# Antibody Fv variants against Snaclec 5-like

The target is Snaclec 5-like from Percomorphaceae.

Target sequence: MNKITVEEKKSWEGALEYCRENYTDLTSLLTETELLLATEGIQKDHISDRVWIGLRYLGDRWLWVNGEPLEYKAWPQGGDQDHQCPIRKRCGALTKEGVWENWDCWDKLNFICI

Starting Fv, numbered sequentially along each chain: VH: QVQLQESGPGLVKPSETLSLTCTVSGFSVSSHNMHWVRQAPGKGLEWLGVIYKNGSTSYNTPFTSRLTISVDTSKNQFSLKLSSVTAADTAVYYCARSFKKAFDHWGQGTLVTVSS VL: EIVLTQSPDFQSVTPKEKVTITCRASQSVDSDLHWYQQKPDQSPKLLIKHASTLESGIPSRFSGSGSGTDFTLTINSLEAEDAATYYCQQSPGILRTFGQGTKLEIK

Backbone model:
């Protein structure tokens, strides 16, 4: 399945609904190859510095909303994995540097559907 | 012609599970996001949850521990199970289809009464 | 949760007059706001989608406007068959909510 970078900006929930309405889901990134390809796909200047992916903090852990196991991880060294997140920053984003960040779920960002 | 029809028992005892089925025709249940909405007698509309085309579900906050929505594509149906019901769950239950986030088609609704 | 507050709760109206119903959201819903008509003992019917787009088959006397937090449903020349309860509904995210409803009666 091809990943699509959507050029509209939406909150994390808005992005999820857009992807589930028009495609399949907000993307997961399960391998280094997927991460690199997705990172390449967001490099254009008009794409926000971060884009939403299907990563969400729920029940004291990060998870993919499509149900895939969260085994491959791309947090920056010393990142926010496996600890309590601030309420506003419980959504996962991919940066143009190819790492994940927890981010304010209400911010309107570009996003990747699959 | 697009049609949705709810079916199930009209009377459910407290603490039991309310179970409803929506049968659709004129489209495949897997081609659209499908929703349950209810309306207590004399009250407004309350969204319960959705099952997406991809099989994922999302539920309104008060129902996350009690509600299950599922689909049977071979029968062109989707269903609702609401556990541990009380009198507050007495309502007309509607199934609905969405297109571009609006509920463009609704079933006729079925009254479910929760009573001993 | 996004709360939708409609005004008025109830209005008794004369046929052929212009009727305006408002819906105010507790936070921006962009243009993801929809209007439904529900007659007694019937299911809701979609009238207006995405703030201002008239659903196919709905009479042109109905119109919608607004964006962000303030929305209006207008019936330009009310007919007797328009006696019903009207609901707004928002959908920018996962959680959907409805306004409390506005009941129109013919006088």
């Amino acid at each position: 399945m091809n990943k699509i970078t959507v050029e509209e900006k939406k909150s994390w929930e808005g992005a999820l609904e857009y992807c589930r309405e028009n495609y399949t889901d907000l993307t997961s990134l399960l391998t280094e190859t997927e991460l690199l390809l997705a990172t390449e796909g967001i490099q254009k200047d008009h794409i926000s510095d971060r884009v939403w992916i299907g990563l969400r903090y729920l029940g004291d852990r990060w998870l993919w909303v499509n149900g895939e196991p969260l085994e491959y991880k791309a947090w920056p060294q010393g990142g926010d994995q496996d600890h309590q997140c601030p309420i506003r920053k419980r959504c996962g984003a991919l940066t143009k540097e190819g790492v994940w960040e927890n981010w304010d779920c209400w911010d309107k960002l570009n996003f990747i559907c699959i | 012609q697009v049609q949705l029809q709810e079916s199930g028992p009209g009377l459910v005892k407290p603490s039991e599970t309310l179970s409803l089925t929506c049968t659709v025709s004129g489209f495949s249940v897997s081609s659209h996001n499908m929703h349950w909405v209810r309306q207590a007698p004399g009250k407004g509309l309350e969204w319960l949850g959705v099952i997406y085309k991809n099989g994922s579900t999302s539920y309104n906050t008060p129902f996350t521990s009690r509600l299950t929505i599922s689909v049977d594509t071979s029968k062109n149906q989707f269903s609702l199970k609401l556990s541990s019901v009380t009198a507050a769950d007495t309502a007309v239950y509607y199934c609905a289809r969405s297109f571009k986030k609006a509920f463009d088609h609704w079933g006729q609704g079925t009254l479910v009464t929760v009573s001993s | 949760e996004i709360v939708l507050t409609q005004s008025p709760d109830f209005q008794s109206v004369t046929p052929k007059e212009k009727v305006t119903i408002t819906c105010r959201a507790s936070q921006s819903v962009d243009s993801d706001l929809h209007w439904y008509q529900q007659k007694p003992d019937q299911s809701p019917k979609l009238l207006i989608k995405h703030a201002s787009t008239l659903e196919s088959g709905i009479p042109s006397r109905f119109s919608g406007s607004g964006s962000g937090t303030d929305f209006t449903l207008t019936i330009n020349s009310l007919e007797a068959e328009d006696a019903a309860t009207y609901y707004c509904q928002q959908s920018p995210g996962i959680l959907r909510t409805f306004g409390q409803g506005t009941k129109l009666e013919i006088k």

All structures here are computer models, and every effect on binding is predicted from them rather than measured.

## CDR-L3 and the target helix

Design 1 combines heavy Lys100Gln with light Ile94Leu, and computed binding is essentially unchanged. Heavy residue 100 hydrogen-bonds to target Glu21 through its backbone, which glutamine supplies just as lysine does. Light Leu94 rests against target Glu13, Leu16 and Glu17, the same helical patch that isoleucine covers. The two aliphatic side chains are similar in size, so either probably suits this surface. The starting Fv remains the best design so far.

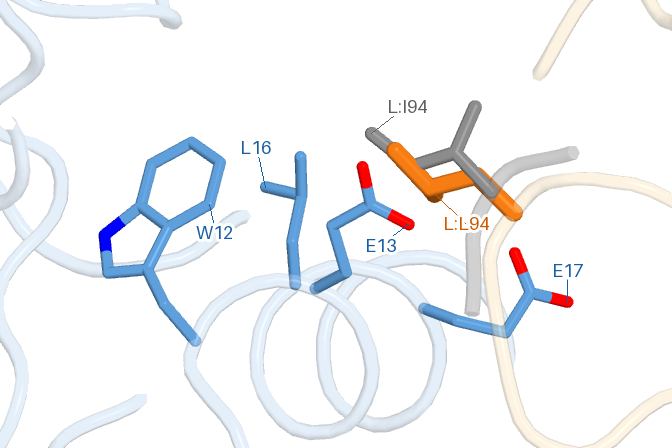
Light Ile94Leu beside target Trp12, Glu13, Leu16 and Glu17, with the old side chain in gray, the new one in orange and the target residues in blue. Here and below, any dashes link polar atoms that lie close in one sampled model; only those that persist from model to model count as bonds in the text.

Design 2, light Gly93His, is predicted to bind worse than the starting Fv. The glycine only grazes target Glu13 and Glu17, and with histidine in its place the complex cannot be modelled reliably. Glycine needs little room and allows backbone angles that other residues disfavor, so the ring may crowd the helix or distort the loop.

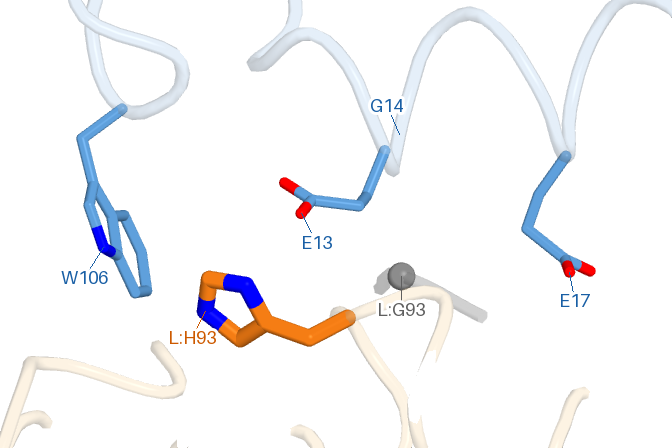
Light Gly93His with target Glu13, Gly14, Glu17 and Trp106.

With light Gly93Asn in design 3, computed binding also goes down. The glycine's faint contact with target Glu13 and Glu17 gives way to an uncertain binding arrangement. Asparagine is smaller than histidine and readily forms hydrogen bonds, so the shared outcome suggests that losing glycine is itself the difficulty.

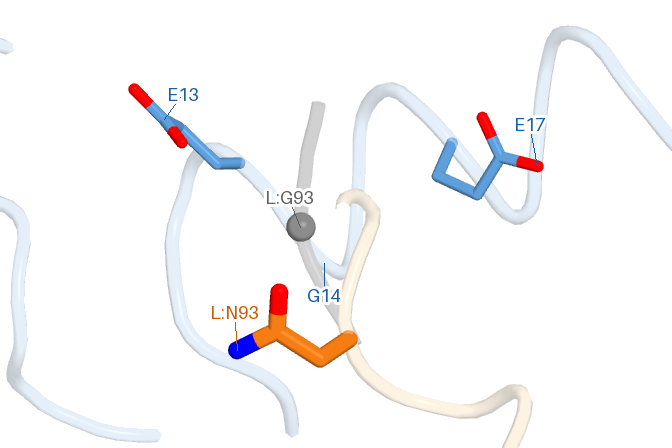
Light Gly93Asn near target Glu13, Gly14 and Glu17.

Light Ile94Arg, in design 4, is predicted to diminish binding. Isoleucine lies against target Glu13, Leu16 and Glu17, whereas the arginine variant has no dependable placement. A positive charge might seem suited to the nearby glutamates, but their side chains also have hydrocarbon stems. Together with target Leu16, these plausibly form a patch that prefers isoleucine or leucine to a long, charged residue.

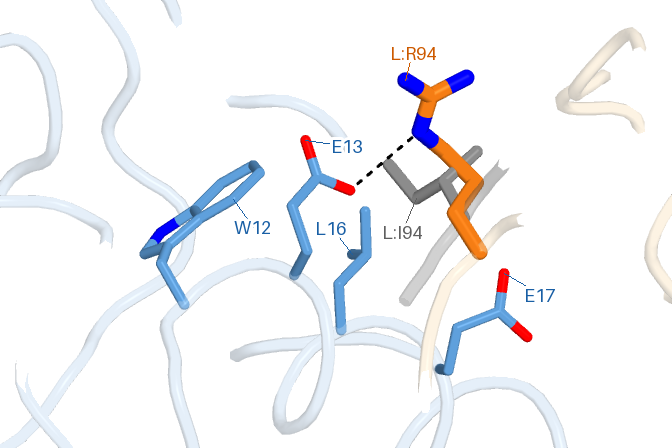
Light Ile94Arg alongside target Trp12, Glu13, Leu16 and Glu17.

Design 5 carries light Pro92Tyr and is predicted to bind worse. Proline makes only marginal contact with target Gly14, and the position of the tyrosine is unresolved. Because proline restricts the backbone, its contribution may lie in shaping CDR-L3, although the bulk of tyrosine could also explain the loss. None of these light-chain substitutions is carried forward.

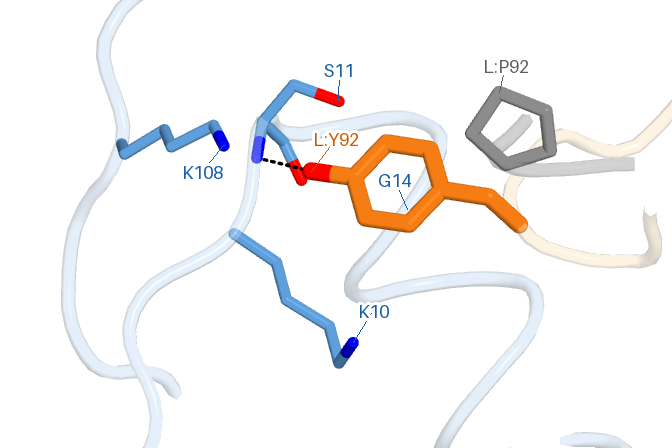
Light Pro92Tyr with target Lys10, Ser11, Gly14 and Lys108.

## CDR-H2 and the target from Glu17 to Asp25

Computed binding goes down in design 6, which introduces heavy Asn54Lys. In the starting Fv, the asparagine hydrogen-bonds to target Asp25 and to the backbone of target Thr24, both in a strand. The lysine variant yields no trustworthy model of the complex. Lysine could in principle pair with the aspartate, but it is longer and cannot accept a hydrogen bond through its side chain, so the short amide probably fits the local geometry better.

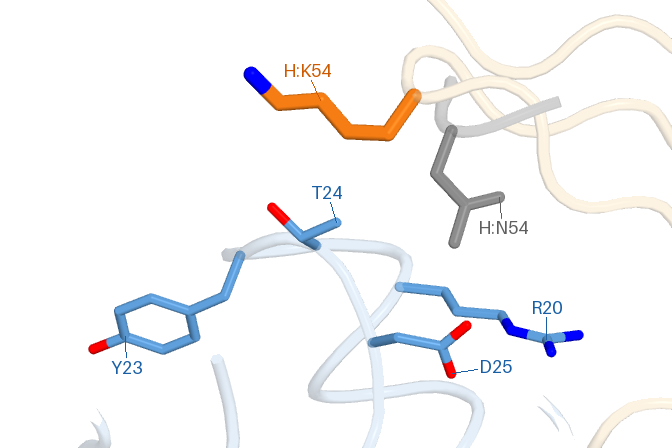
Heavy Asn54Lys beside target Arg20, Tyr23, Thr24 and Asp25.

Design 7, heavy Tyr52Arg/Asn54Asp, is predicted to bind worse than the starting Fv. Heavy Tyr52 ordinarily hydrogen-bonds to target Glu17 and lies against both that residue and target Arg20, while heavy Asn54 engages target Thr24 and Asp25. The new contacts cannot be assigned with confidence. Each substitution could bring like charges together, arginine near target Arg20 and aspartate near target Asp25, but their effects cannot be separated. The starting Fv is still the best design so far.

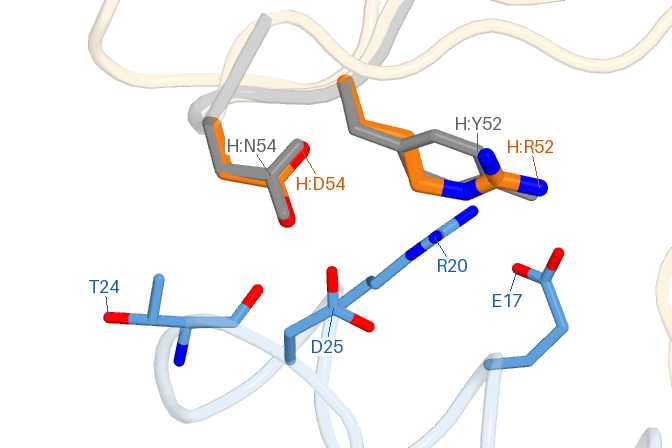
Heavy Tyr52Arg/Asn54Asp, laid onto the earlier design's pose, with target Glu17, Arg20, Thr24 and Asp25.

## CDR-H3 beside target Glu21

Design 8 carries heavy Lys100Gln alone and is predicted to bind about as well as the starting Fv. The backbone hydrogen bond to target Glu21 persists, as it does in design 1. The lysine's charge therefore seems to add little here, even with a glutamate close by. The substitution is not kept.

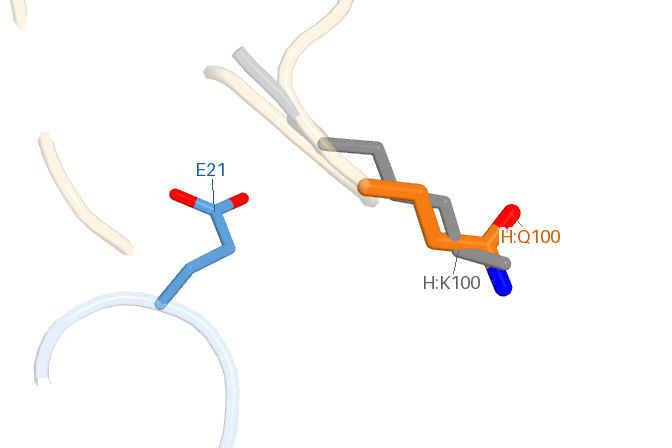
Heavy Lys100Gln next to target Glu21.

In design 9, heavy Phe99Lys is predicted to boost binding. Both phenylalanine and lysine only brush target Glu21, but elsewhere heavy Lys53 gains a packing contact with that glutamate. A positive charge may suit this acidic face of the helix, or removing the ring may let neighboring loops settle differently. No salt bridge from the new lysine appears, so both explanations are tentative. Design 9 becomes the best design so far.

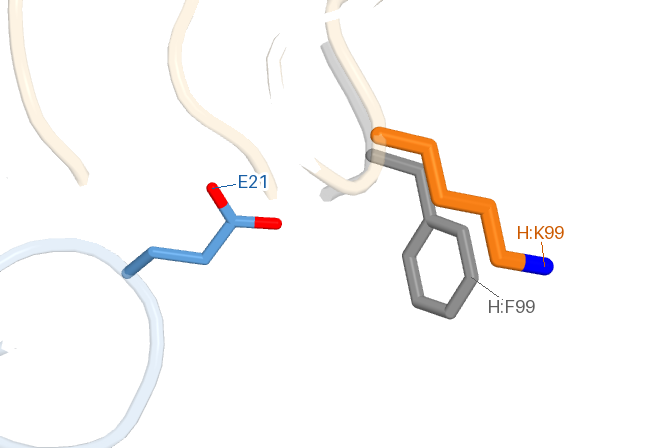
Heavy Phe99Lys near target Glu21.

Design 10 adds heavy Lys100Asn to design 9, and computed binding goes up again. Asparagine retains the backbone hydrogen bond to target Glu21, while light Gln27 loses its contact with target Trp106. These contacts do not explain the gain. Nor is removal of the charge an adequate explanation, since glutamine at this position makes little difference in the starting Fv. The best design so far now carries heavy Phe99Lys/Lys100Asn.

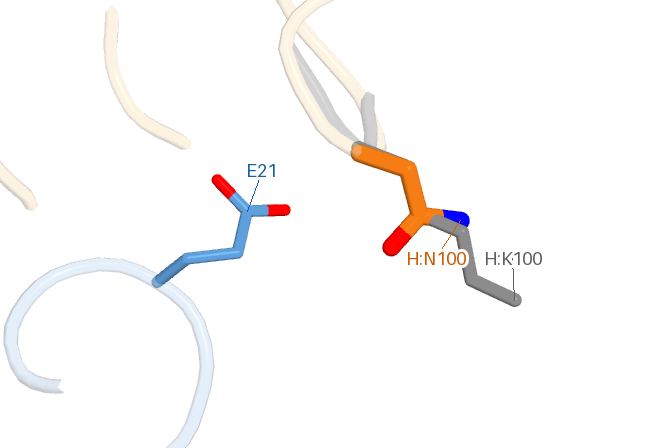
Heavy Lys100Asn beside target Glu21.

## CDR-H2, CDR-H1 and CDR-L3 along the helix and strand

Design 11 introduces heavy Ser56Arg and is predicted to bind far worse than design 10. The serine sits at the margin of contact with target Arg20 and Asp25, and the arginine variant cannot be placed reliably. Any attraction to the aspartate may be outweighed by crowding or by repulsion from the target arginine. A residue that makes little contact does not necessarily leave room for a larger one.

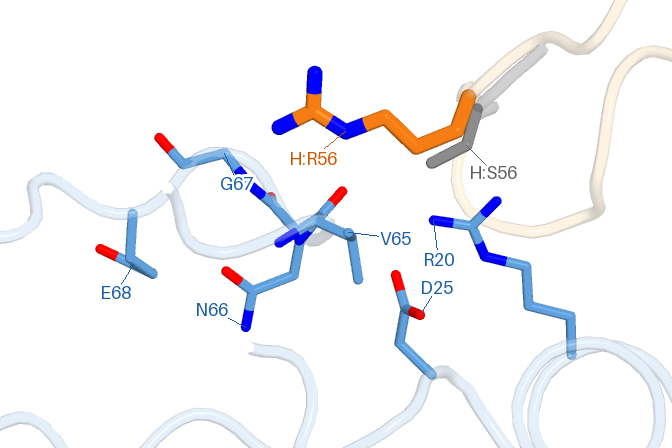
Heavy Ser56Arg with target Arg20, Asp25 and the segment from Val65 to Glu68.

Heavy Asn33Val and light Gly93Tyr come together in design 12, where computed binding goes down sharply. Before the change, heavy Asn33 hydrogen-bonds to target Glu21, and light Gly93 skims target Glu13, Gly14 and Glu17. Afterward, the arrangement of the complex is uncertain. Valine has no side-chain group to form that hydrogen bond, and tyrosine occupies a site where histidine and asparagine are already disfavored, so either or both may be responsible. Design 10 remains the best design so far.

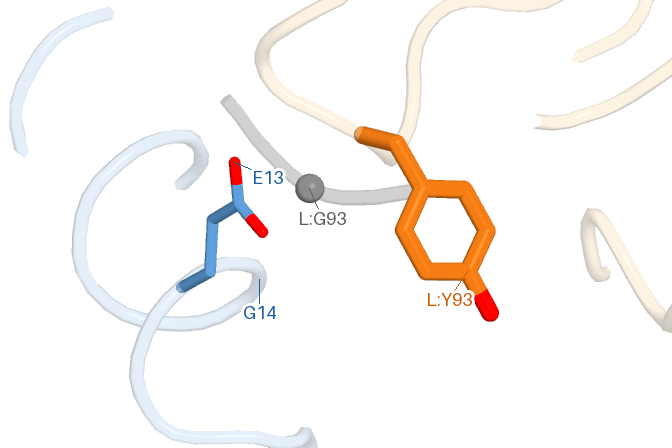
Light Gly93Tyr near target Glu13 and Gly14.

## The loops facing target Lys10 to Glu21

Design 13 applies heavy Asn100Gln/Lys101Leu to design 10 and is predicted to bind better. Heavy residue 100 keeps its backbone hydrogen bond to target Glu21. Heavy Lys101 places a positive charge close to target Lys10, whereas the leucine nestles against target Glu17 and Glu21 and hydrogen-bonds to the latter through its backbone. Elsewhere, heavy Asn33 gains a hydrogen bond to the backbone of target Arg20. Heavy Lys53 gains hydrogen bonds to the backbone of target Arg20 and Tyr23, while giving up its packing against target Glu21.

Relief of charge repulsion and added nonpolar contact offer a plausible account, although no design tests heavy Lys101Leu alone and the gain belongs to the pair. Both substitutions are carried forward, with heavy Phe99Lys, in the new best design so far.

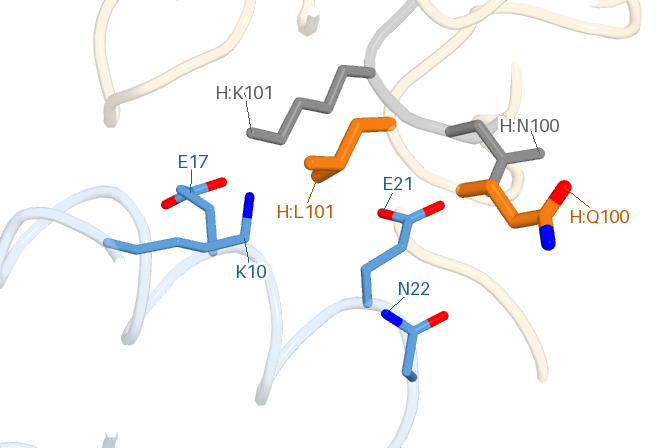
Heavy Asn100Gln/Lys101Leu with target Lys10, Glu17, Glu21 and Asn22.

In design 14, heavy Asn33His is predicted to diminish binding greatly relative to design 13. The asparagine hydrogen-bonds to target Glu21 and the backbone of target Arg20, while the histidine variant gives no reliable structure of the complex. Histidine can also form hydrogen bonds, but its larger ring presents them at different distances and angles. The site therefore appears to need a precise fit as well as polarity, and asparagine is retained.

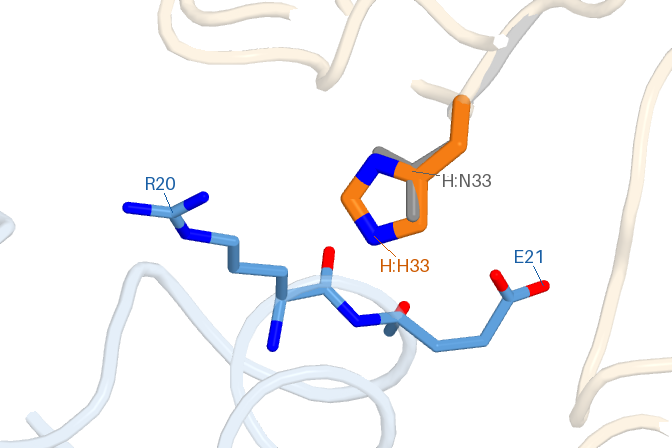
Heavy Asn33His, laid onto the earlier design's pose, with target Arg20 and Glu21.

Design 15, light Asp32Gln/Gly93His, is predicted to bind far worse than design 13. Light Asp32 lies just within reach of target Lys10, whereas the glutamine makes no consistent target contact. Light Gly93 grazes target Glu13, Gly14 and Glu17, but the histidine keeps only a faint contact with the first of these, and the Fv shifts on the target. Histidine alone lowers computed binding in design 2, so it probably contributes here. Losing a negative charge near target Lys10 may add to the cost. Neither substitution is kept.

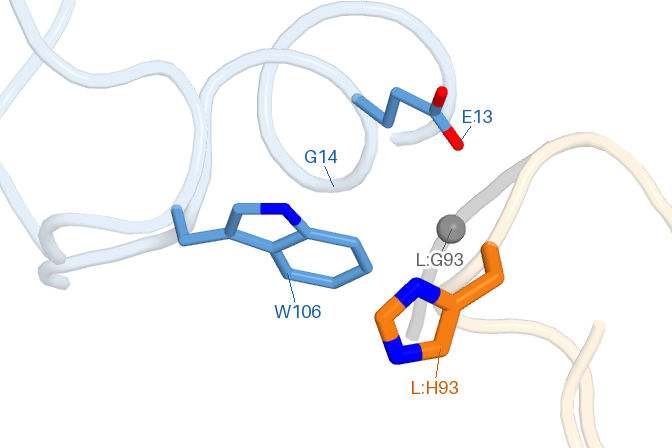
Light Gly93His beside target Glu13, Gly14 and Trp106.

## The whole interface

The best design overall is design 13. It differs from the starting Fv by heavy Phe99Lys/Lys100Gln/Lys101Leu and is predicted to bind far better, with a confidently modelled interface.

Final Fv: VH: QVQLQESGPGLVKPSETLSLTCTVSGFSVSSHNMHWVRQAPGKGLEWLGVIYKNGSTSYNTPFTSRLTISVDTSKNQFSLKLSSVTAADTAVYYCARSKQLAFDHWGQGTLVTVSS VL: EIVLTQSPDFQSVTPKEKVTITCRASQSVDSDLHWYQQKPDQSPKLLIKHASTLESGIPSRFSGSGSGTDFTLTINSLEAEDAATYYCQQSPGILRTFGQGTKLEIK

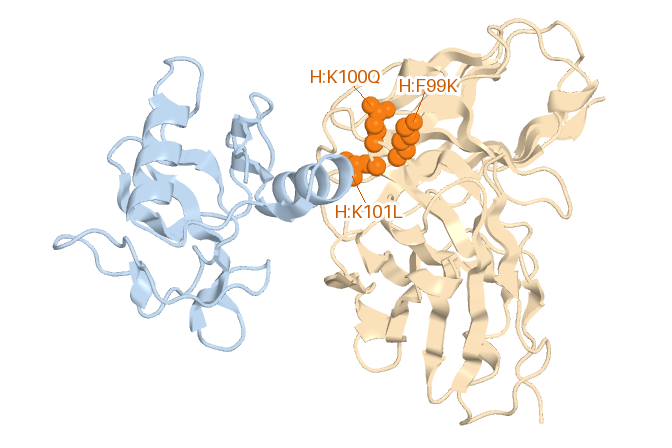
The whole final complex, with the target in pale blue, the Fv in pale orange and the side chains of heavy Phe99Lys/Lys100Gln/Lys101Leu as orange spheres.

The predictions favor a binder that surrounds target Glu17 and Glu21 with hydrogen bonds and close packing. Target Glu21 is held by heavy Asn33, heavy Ser98 and the backbone of heavy residues 99 to 101. In that loop, lysine is favored over phenylalanine at 99, and glutamine at 100 is favored together with leucine at 101. Target Glu17 takes a hydrogen bond and ring packing from heavy Tyr52, and a salt bridge from light Arg96.

Around this center, the models favor an aliphatic side chain at light 94 against target Glu13, Leu16 and Glu17, and a short amide at heavy 54 beside target Asp25. Heavy Lys53 bonds to the target backbone and light Asp30 pairs with target Lys108, although neither position is varied here.

The predictions also favor keeping light Pro92, light Gly93 and heavy Ser56, despite their slight contacts. They argue against larger side chains at those sites, against replacing heavy Asn33, and probably against a positive charge close to target Lys10. Arginine at light 94 or heavy 56 and lysine at heavy 54 all lower computed binding despite nearby target carboxylates, which suggests that a complementary charge helps only where the side chain also fits.